Supplementary note: stepwise redesign of an antibody Fv against the DNA repair protein RecO

The target was RecO, a DNA repair protein, from Candidatus Babeliales; the chain modelled may be a single domain of it. The binder was an antibody Fv, a paired heavy-chain and light-chain variable domain. Residues are numbered sequentially along each chain shown, not by an antibody scheme.

Target sequence: MEHFLISHAIVLKNWFPKKNKVTILHEQFGKINLFITEKHEASKLCNGSLIFCDIKKKESSYQCDFLDVYFIPFNPDTYDLYFVHDILKICLNFAPWQIMMQDIFTLILEIYQNLESVTSEQKKIHLLKLFLYLGIFPEDRLLYQIVVQGYRVDIDNIDQILYKALHYCWSSDQI

Starting design: VH: DVQLQESGPGLVKPSQSLSLTCSVTGYSITDDYLWNWIRQFPGNKLEWMGYIRSGGRTLYNPSLKNRVSITRDTSKNQFFLKLNSVTAEDTARYYCTRSSSNDAYWGQGTLVTVSA VL: DIVMTQSQKFMSTSVGDRVSITCKASQNAFFAFAWYQQKPGQSPKLLIYSASNRYTGVPDRFTGSGSGTDFTLTINNMKSEDLADYFCQQRYSGPFTFGAGTKLELK

Backbone model:
Amino acid sequence: MEHFLISHAIVLKNWFPKKNKVTILHEQFGKINLFITEKHEASKLCNGSLIFCDIKKKESSYQCDFLDVYFIPFNPDTYDLYFVHDILKICLNFAPWQIMMQDIFTLILEIYQNLESVTSEQKKIHLLKLFLYLGIFPEDRLLYQIVVQGYRVDIDNIDQILYKALHYCWSSDQI
Amino acid sequence: DVQLQESGPGLVKPSQSLSLTCSVTGYSITDDYLWNWIRQFPGNKLEWMGYIRSGGRTLYNPSLKNRVSITRDTSKNQFFLKLNSVTAEDTARYYCTRSSSNDAYWGQGTLVTVSA
Amino acid sequence: DIVMTQSQKFMSTSVGDRVSITCKASQNAFFAFAWYQQKPGQSPKLLIYSASNRYTGVPDRFTGSGSGTDFTLTINNMKSEDLADYFCQQRYSGPFTFGAGTKLELK
């Protein structure tokens, strides 16, 4: 029954006050824009926040009826801010609109659970997983086996592959 | 200070309906929180029964098999529990609570006994 | 439903001890996890929210930890006022379920 569907999302970008919107990755609706005003509590959301939300679709827009913040991935004494910003930018630029991306949503939550202990090598693997799930490296079976399935096969240029993908990501502007 | 106070009959006969009121002071029940009913059985087991939130939307525990209804009167700053077709197994201390991800306030609870 | 299991119903302890109470969720509750303290004759009070954050006014000796499905409430330097029932709760997926509780007792 719909009364038991708890709705969660990750804030990808809060555009307020320059634009009256917040882009979120919603666990059921995928990447969507919430329309907001100055007085809406969503106007104060930190990018990357894991939120509990109740969202209704009204004609061609999405509105948030209820909002609660469960986790904020920005503590500069504890968390790598650049790693989190990369995660958000990849999703903002490459996640398809209004398509449920359960693999991506689950991966981000698993990353958040381990932010205090994530190693440099693990960060590389996580970012590559995001790109692979988003189809950025289509048909690279070997990279998929190493990154997603954990097979031990040498890939010489893994750092260079990731660097190029991140450079492409940060060079691309999305609306 | 925020205060939540449960009230209603302490004794209800089987097959009848249990009705409770939560009176809230210090905060408006239209504030953006979850306004819950939770009961505690003999033996200390806690069961979340449901909530009503800003805008009047509700969510119920399916274990209650649609016997539960939560409503509100914003002019009196009160919200209500109705539980239909009660049995002795519904004997419990009933709490109203206000909650969010980082907050929870509980009333003192009211004991409801279901007995012939 | 996400089932919350507190395997120890009772724990014997002494003032000054380090006590760890565990709770296991049947499914991942991520961060939507809380610990409550209930003393005799009182309502439950929130101790820990979002798995590891102390609620306002909760002493530093209480810490919450855990990831995925396994969560722990730790009391360092246990005091007599800490003798109570302790409940875990998940708030990730409705219905919001509680563990059966763990009672701390004096040895």

Everything said here about structure or binding was computed, not measured.

In its modelled pose, the starting design sat across the target's strands, around F4, H8, L50, D54 and D65 to F71, and reached a helix bearing L109, Y112 and Q113. Heavy-chain R53 and R57 formed salt bridges with target D54, and R57 also paired with D65. Heavy-chain L34 lay against F66, while heavy-chain S101 hydrogen-bonded to D68 and to the backbone of V69. On the other side, light-chain F30 and F31 covered the helix, light-chain A32 rested on Y70, and light-chain Y92 met H8. Each round below tested one or more mutations on the current lead, which at first was this design.

Round 1 combined heavy-chain D32→N, R53→Y and S54→N with light-chain F96→Y. D32 had touched F66 but lay near E41, a residue of like charge. R53 held its salt bridge with D54, S54 made only slight contact with D65 and F66, and light-chain F96 had no steady partner. The combination was favored by the calculation and became the current lead. N32 kept F66 and hydrogen-bonded to the backbone of L67; Y53 spread over I6, D54 and F66 and hydrogen-bonded to D54; N54 hydrogen-bonded to the backbone of D65 and touched F66. Light-chain Y96 met F52 only lightly. Removing a negative charge near E41 may have helped, but the four mutations were not separated.

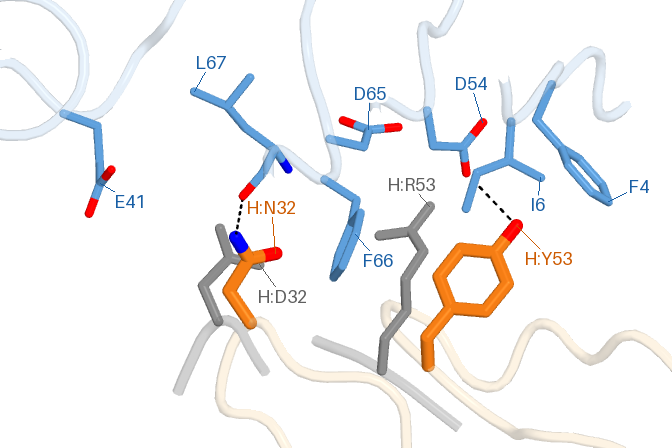
Heavy-chain R53→Y and D32→N near target residues D54, F66 and L67, with the old side chains in gray, the new ones in orange and the target's residues in blue. These views use one predicted model apiece and draw its polar contacts as dashes; the text goes by what most predictions agree on, which may be fewer bonds.

Round 2 paired heavy-chain Y53→E and R57→K with light-chain F31→G and R91→W. In the current lead, Y53 covered I6, D54 and F66, and R57 formed salt bridges with E2, D54 and D65. Light-chain F31 filled a space among L50, F71, Y112 and Q113, and R91 lay lightly near Y70. The calculation strongly disfavored this variant, and it was dropped. No reliable placement emerged, so its new contacts cannot be described. An acid at heavy-chain 53, facing D54, and the loss of the F31 ring are both plausible causes, but the round cannot apportion blame.

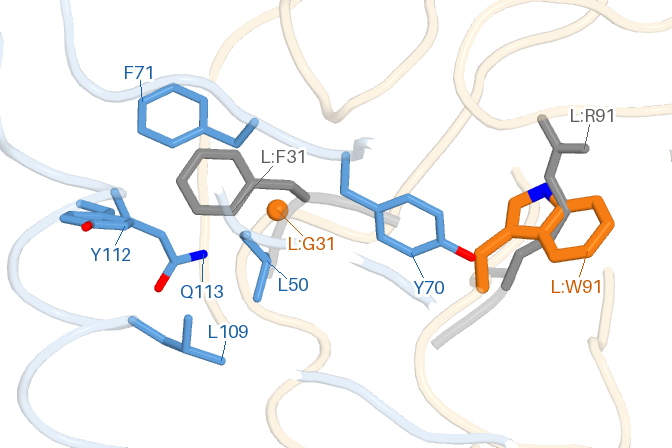
Light-chain F31→G and R91→W laid onto the earlier design's pose, near target residues L50, Y70, F71, Y112 and Q113.

Round 3 was confined to the heavy chain: N32→M, Y33→L, R57→K and S100→H. N32 touched F66 and bonded to the L67 backbone, Y33 brushed F66, R57 paired with E2, D54 and D65, and S100 sat lightly by D68. The variant was expected to be a far weaker binder, so the lead stood. Again the model settled on no dependable pose. Methionine cannot replace the polar bond made by N32, which may have mattered, though any of the four changes could have contributed.

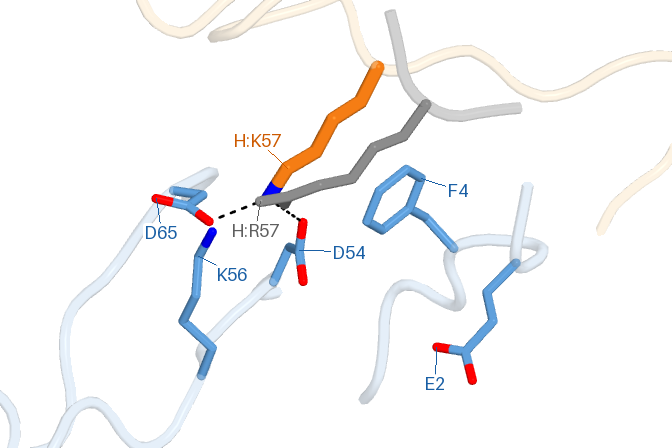
Heavy-chain R57→K near target residues E2, D54 and D65.

Round 4 carried heavy-chain R57→K once more, now beside light-chain F30→Y, F31→Y and Y96→W. R57 had its three acidic partners; F30 lay on L109 and Q113; F31 touched L50, F71, Y112 and Q113; Y96 only grazed F52. The calculation put this variant level with the current lead, which was retained. K57 kept salt bridges with D54 and D65 and rested on F4. Y30 held the same partners as F30, while Y31 gave up L50 but hydrogen-bonded to the backbone of Y112. W96 found no steady partner, and heavy-chain N54 lost its contact with F66. Lysine keeps the positive charge, which probably explains why the acidic pair was still satisfied.

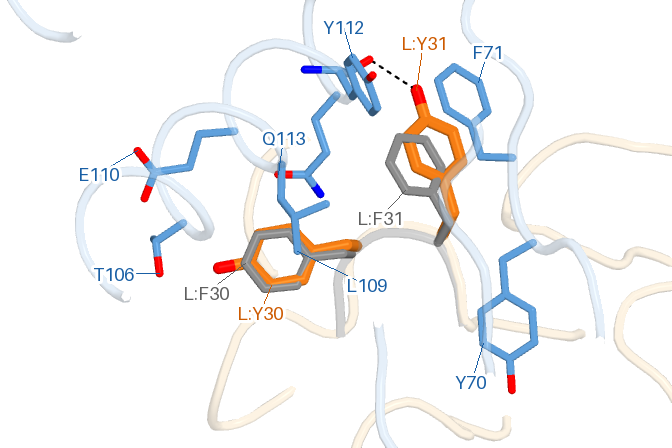
Light-chain F31→Y and F30→Y near target residues L109, F71, Y112 and Q113.

Round 5 joined light-chain F30→Y to light-chain S50→G. F30 lay on L109 and Q113, and S50 made slight contact with Y70. This pair was expected to be a stronger binder than the current lead, and it was carried forward. Y30 covered the same two residues as before, and G50 had no steady contact. The listed contacts do not explain the gain, nor do they show which mutation produced it.

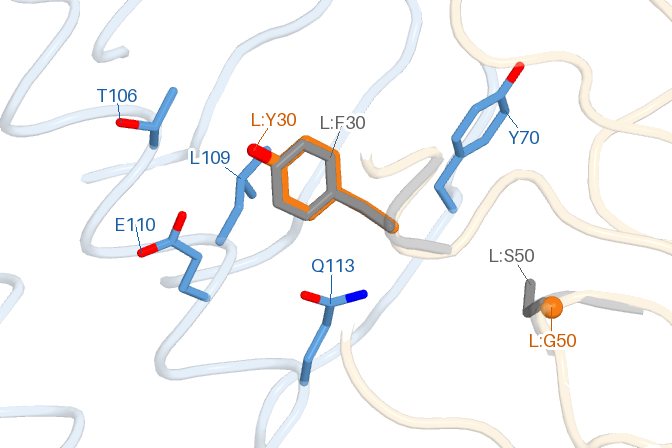
Light-chain F30→Y and S50→G near target residues Y70, L109 and Q113.

Round 6 was a single mutation, heavy-chain Y53→F, which removes only the hydroxyl group. Y53 touched I6, D54 and F66 and hydrogen-bonded to D54. The predicted ranking hardly moved, and the lead was kept. F53 lay on the same three residues without the hydrogen bond, and heavy-chain R57 no longer paired with D65. The ring's contacts apparently counted for more than the hydroxyl.

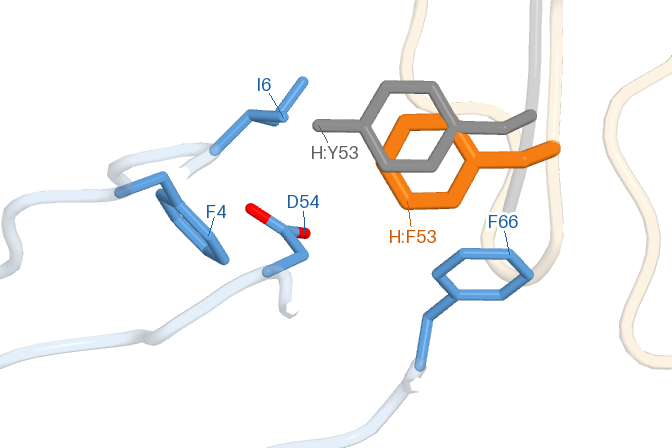
Heavy-chain Y53→F near target residues I6, D54 and F66.

Round 7 placed a side chain where there had been none, with light-chain G94→H. G94 had no steady contact with the target. The mutation was favored by the calculation, and the design carrying it became the current lead. H94 lay against F52. Since this was the only change, the predicted gain belongs to it, probably because an aromatic side chain suits contact with a phenylalanine.

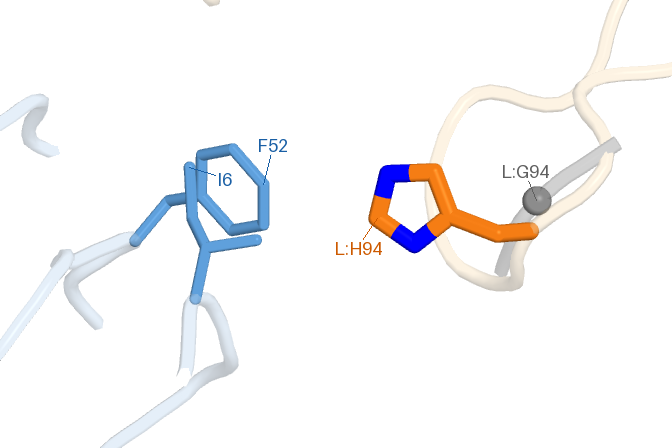
Light-chain G94→H near target residue F52.

Round 8 tried heavy-chain S100→K. S100 made only slight contact with D68, an acidic residue that might be thought to welcome a positive charge. The variant was computed to be about equal to the lead, which did not change. K100 lay against D68, but the model showed no salt bridge, which may be why the added charge brought no predicted benefit.

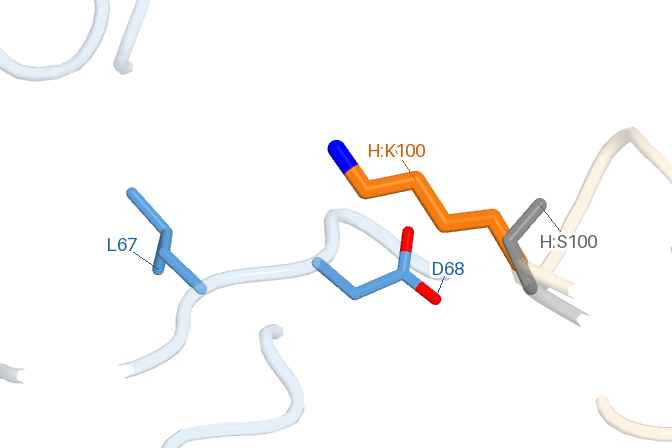
Heavy-chain S100→K near target residues L67 and D68.

Round 9 replaced a very small side chain with a very large one, light-chain A32→W. A32 rested on Y70. The calculation strongly disfavored the change, and it was not kept. Yet W32 touched H8, L50, Y70 and L109 and hydrogen-bonded to Y70. Its neighbors paid for this: light-chain Y92 lost its hydrogen bond to E27 and its contact with L109, and light-chain R91 lost its backbone hydrogen bond to Y70. Tryptophan was probably too bulky for this position, and its own contacts did not make up for the disruption.

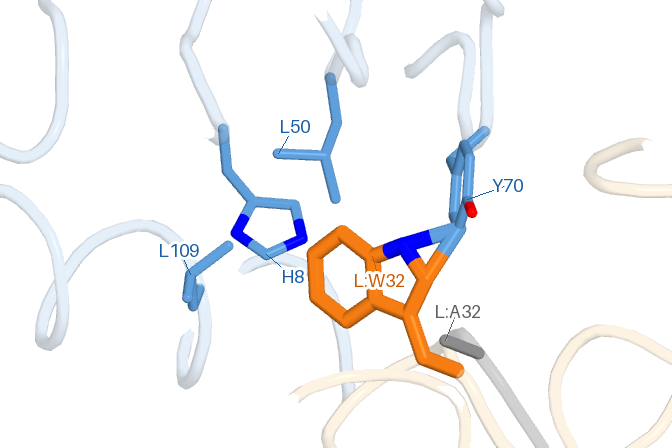
Light-chain A32→W near target residues H8, L50, Y70 and L109.

Round 10 brought together heavy-chain L34→V and N54→I with light-chain Y30→S and F31→Y. L34 touched F66; N54 bonded to the D65 backbone and also met F66; Y30 covered L109 and Q113; F31 reached L50, F71, Y112 and Q113. This variant was expected to bind far more weakly, and the current lead survived. No trustworthy pose was obtained. Y31 had been tolerated in round 4, so suspicion leans toward the other three changes, among them the loss of the Y30 ring and of the polar group of N54, but none was tested alone.

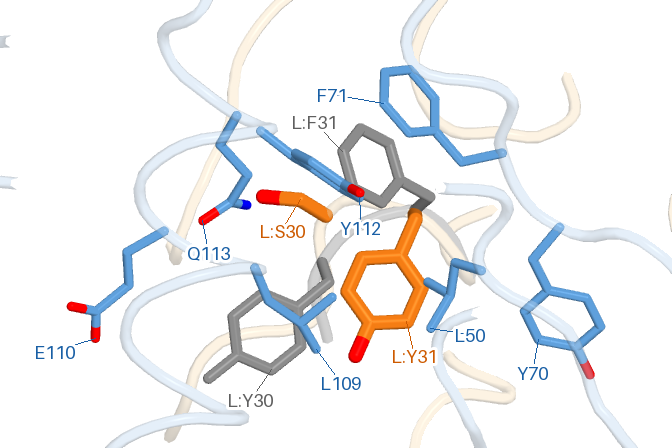
Light-chain F31→Y and Y30→S laid onto the earlier design's pose, near target residues L50, F71, L109, Y112 and Q113.

Round 11 returned to heavy-chain 53 with Y53→G, removing the side chain that covered I6, D54 and F66 and hydrogen-bonded to D54. The calculation disfavored it, and Y53 stayed. G53 had no steady contact, although heavy-chain R57 moved into contact with I6 and D54. Set beside the neutral Y53→F, this suggests that the aromatic ring is what the position needs.

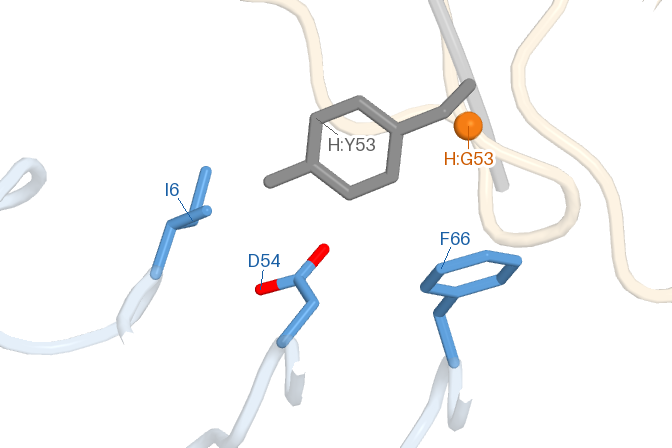
Heavy-chain Y53→G near target residues I6, D54 and F66.

Round 12 combined heavy-chain L34→R with light-chain Y30→H. L34 touched F66, and Y30 lay on L109 and Q113. The pair was expected to be a weaker binder and was set aside. R34 nevertheless touched F52 and F66, formed a salt bridge with D68 and hydrogen-bonded to Y70, while H30 kept L109 but lost Q113. The new heavy-chain contacts do not account for the result; burying a charge beside phenylalanines may have carried a cost, but the smaller ring at light-chain 30 could equally be involved.

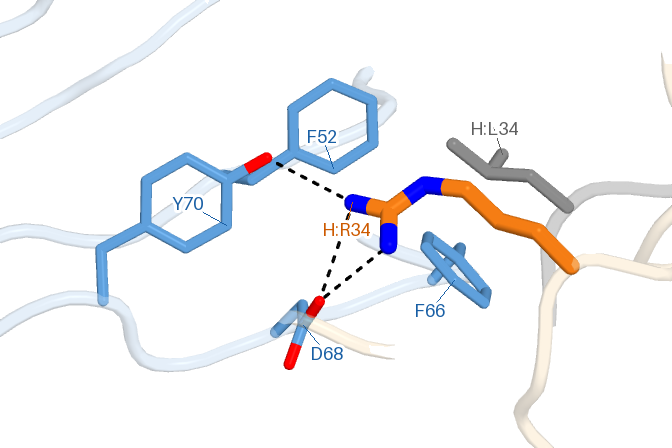
Heavy-chain L34→R near target residues F52, F66, D68 and Y70.

Round 13 changed light-chain R91→Q. R91 met the target through its backbone, which hydrogen-bonded to Y70. The calculation found no real difference, and the lead remained. Q91 made the same backbone bond, which fits a position where the side chain matters little.

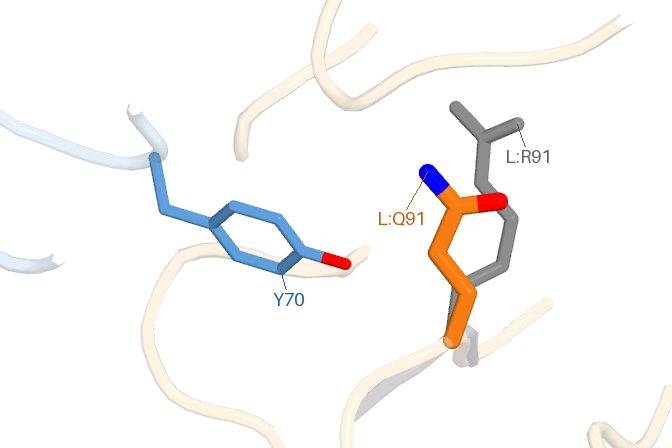
Light-chain R91→Q near target residue Y70.

Round 14 exchanged an aromatic side chain for an aliphatic one, light-chain F31→L. F31 touched L50, F71, Y112 and Q113. The two designs came out about even by prediction, and F31 was retained. L31 kept all of these partners except L50. Around it, Y30 lost Q113 and R91 its backbone bond to Y70, while light-chain G68 gained a backbone hydrogen bond to Q113. Leucine is still bulky and hydrophobic, which probably let it stand in for the ring.

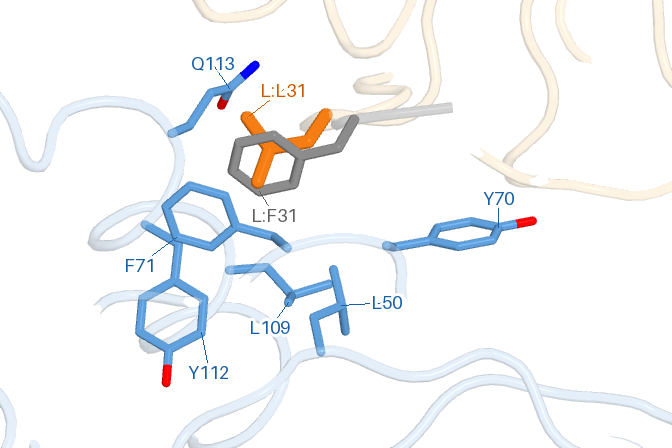
Light-chain F31→L near target residues L50, F71, Y112 and Q113.

Round 15 trimmed heavy-chain L59→V. L59 made slight contact with I6. The change was neither favored nor disfavored by the calculation, so the lead was left as it was. V59 made the same slight contact, although light-chain H94 no longer touched F52. One small aliphatic side chain replaced another at a lightly used position, so little change would be expected.

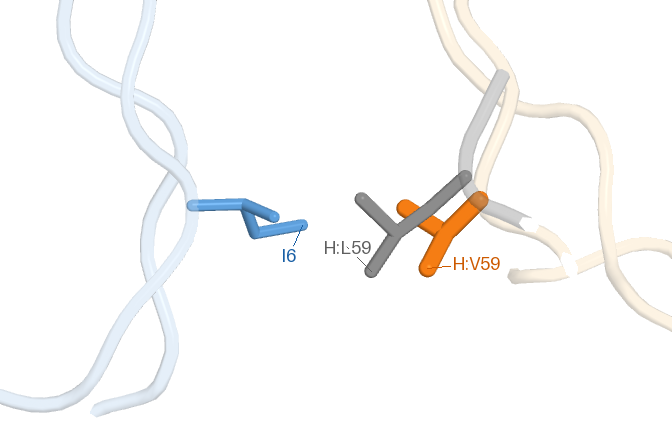
Heavy-chain L59→V near target residue I6.

The best design overall was therefore the lead established in round 7. It carried heavy-chain D32→N, R53→Y and S54→N, and light-chain F30→Y, S50→G, G94→H and F96→Y. It was predicted to be a far stronger binder than the starting design, with a confidently modelled interface.

Final design: VH: DVQLQESGPGLVKPSQSLSLTCSVTGYSITDNYLWNWIRQFPGNKLEWMGYIYNGGRTLYNPSLKNRVSITRDTSKNQFFLKLNSVTAEDTARYYCTRSSSNDAYWGQGTLVTVSA VL: DIVMTQSQKFMSTSVGDRVSITCKASQNAYFAFAWYQQKPGQSPKLLIYGASNRYTGVPDRFTGSGSGTDFTLTINNMKSEDLADYFCQQRYSHPYTFGAGTKLELK

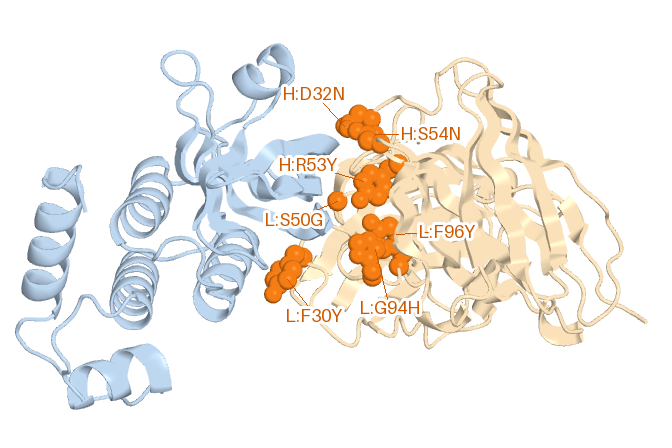
The whole final complex, with the target in pale blue, the binder in pale orange and the side chains that differ from the start as orange spheres.

Taken together, the predictions favored a binder that matched both the greasy and the acidic parts of this surface. Heavy-chain 53 wanted an aromatic ring over I6, D54 and F66: tyrosine and phenylalanine were equivalent, and glycine was worse. Heavy-chain 57 called for a positive charge facing D54 and D65; arginine was kept, and lysine was tolerated in one combination but also appeared in two that failed. Light-chain 31 needed a bulky hydrophobic side chain against F71 and Y112, and leucine served as well as phenylalanine. Light-chain 94 gained from histidine against F52. Light-chain 32 should stay small, since tryptophan was heavily penalized there.

Other lessons are less certain because changes came together. Asparagine at heavy-chain 32 and 54, leucine at heavy-chain 34 and tyrosine at light-chain 30 all belong to the best design, and the replacements tried for them later failed only in company. Heavy-chain S101, bonded to D68 and V69, and light-chain N28, bonded to Q113, were never varied, so keeping them is the cautious choice. Light-chain 91 and heavy-chain 59 and 100 tolerated the single changes tried. The predictions advise against relying on contact number alone: tryptophan at light-chain 32 added contacts of its own and still ranked far worse.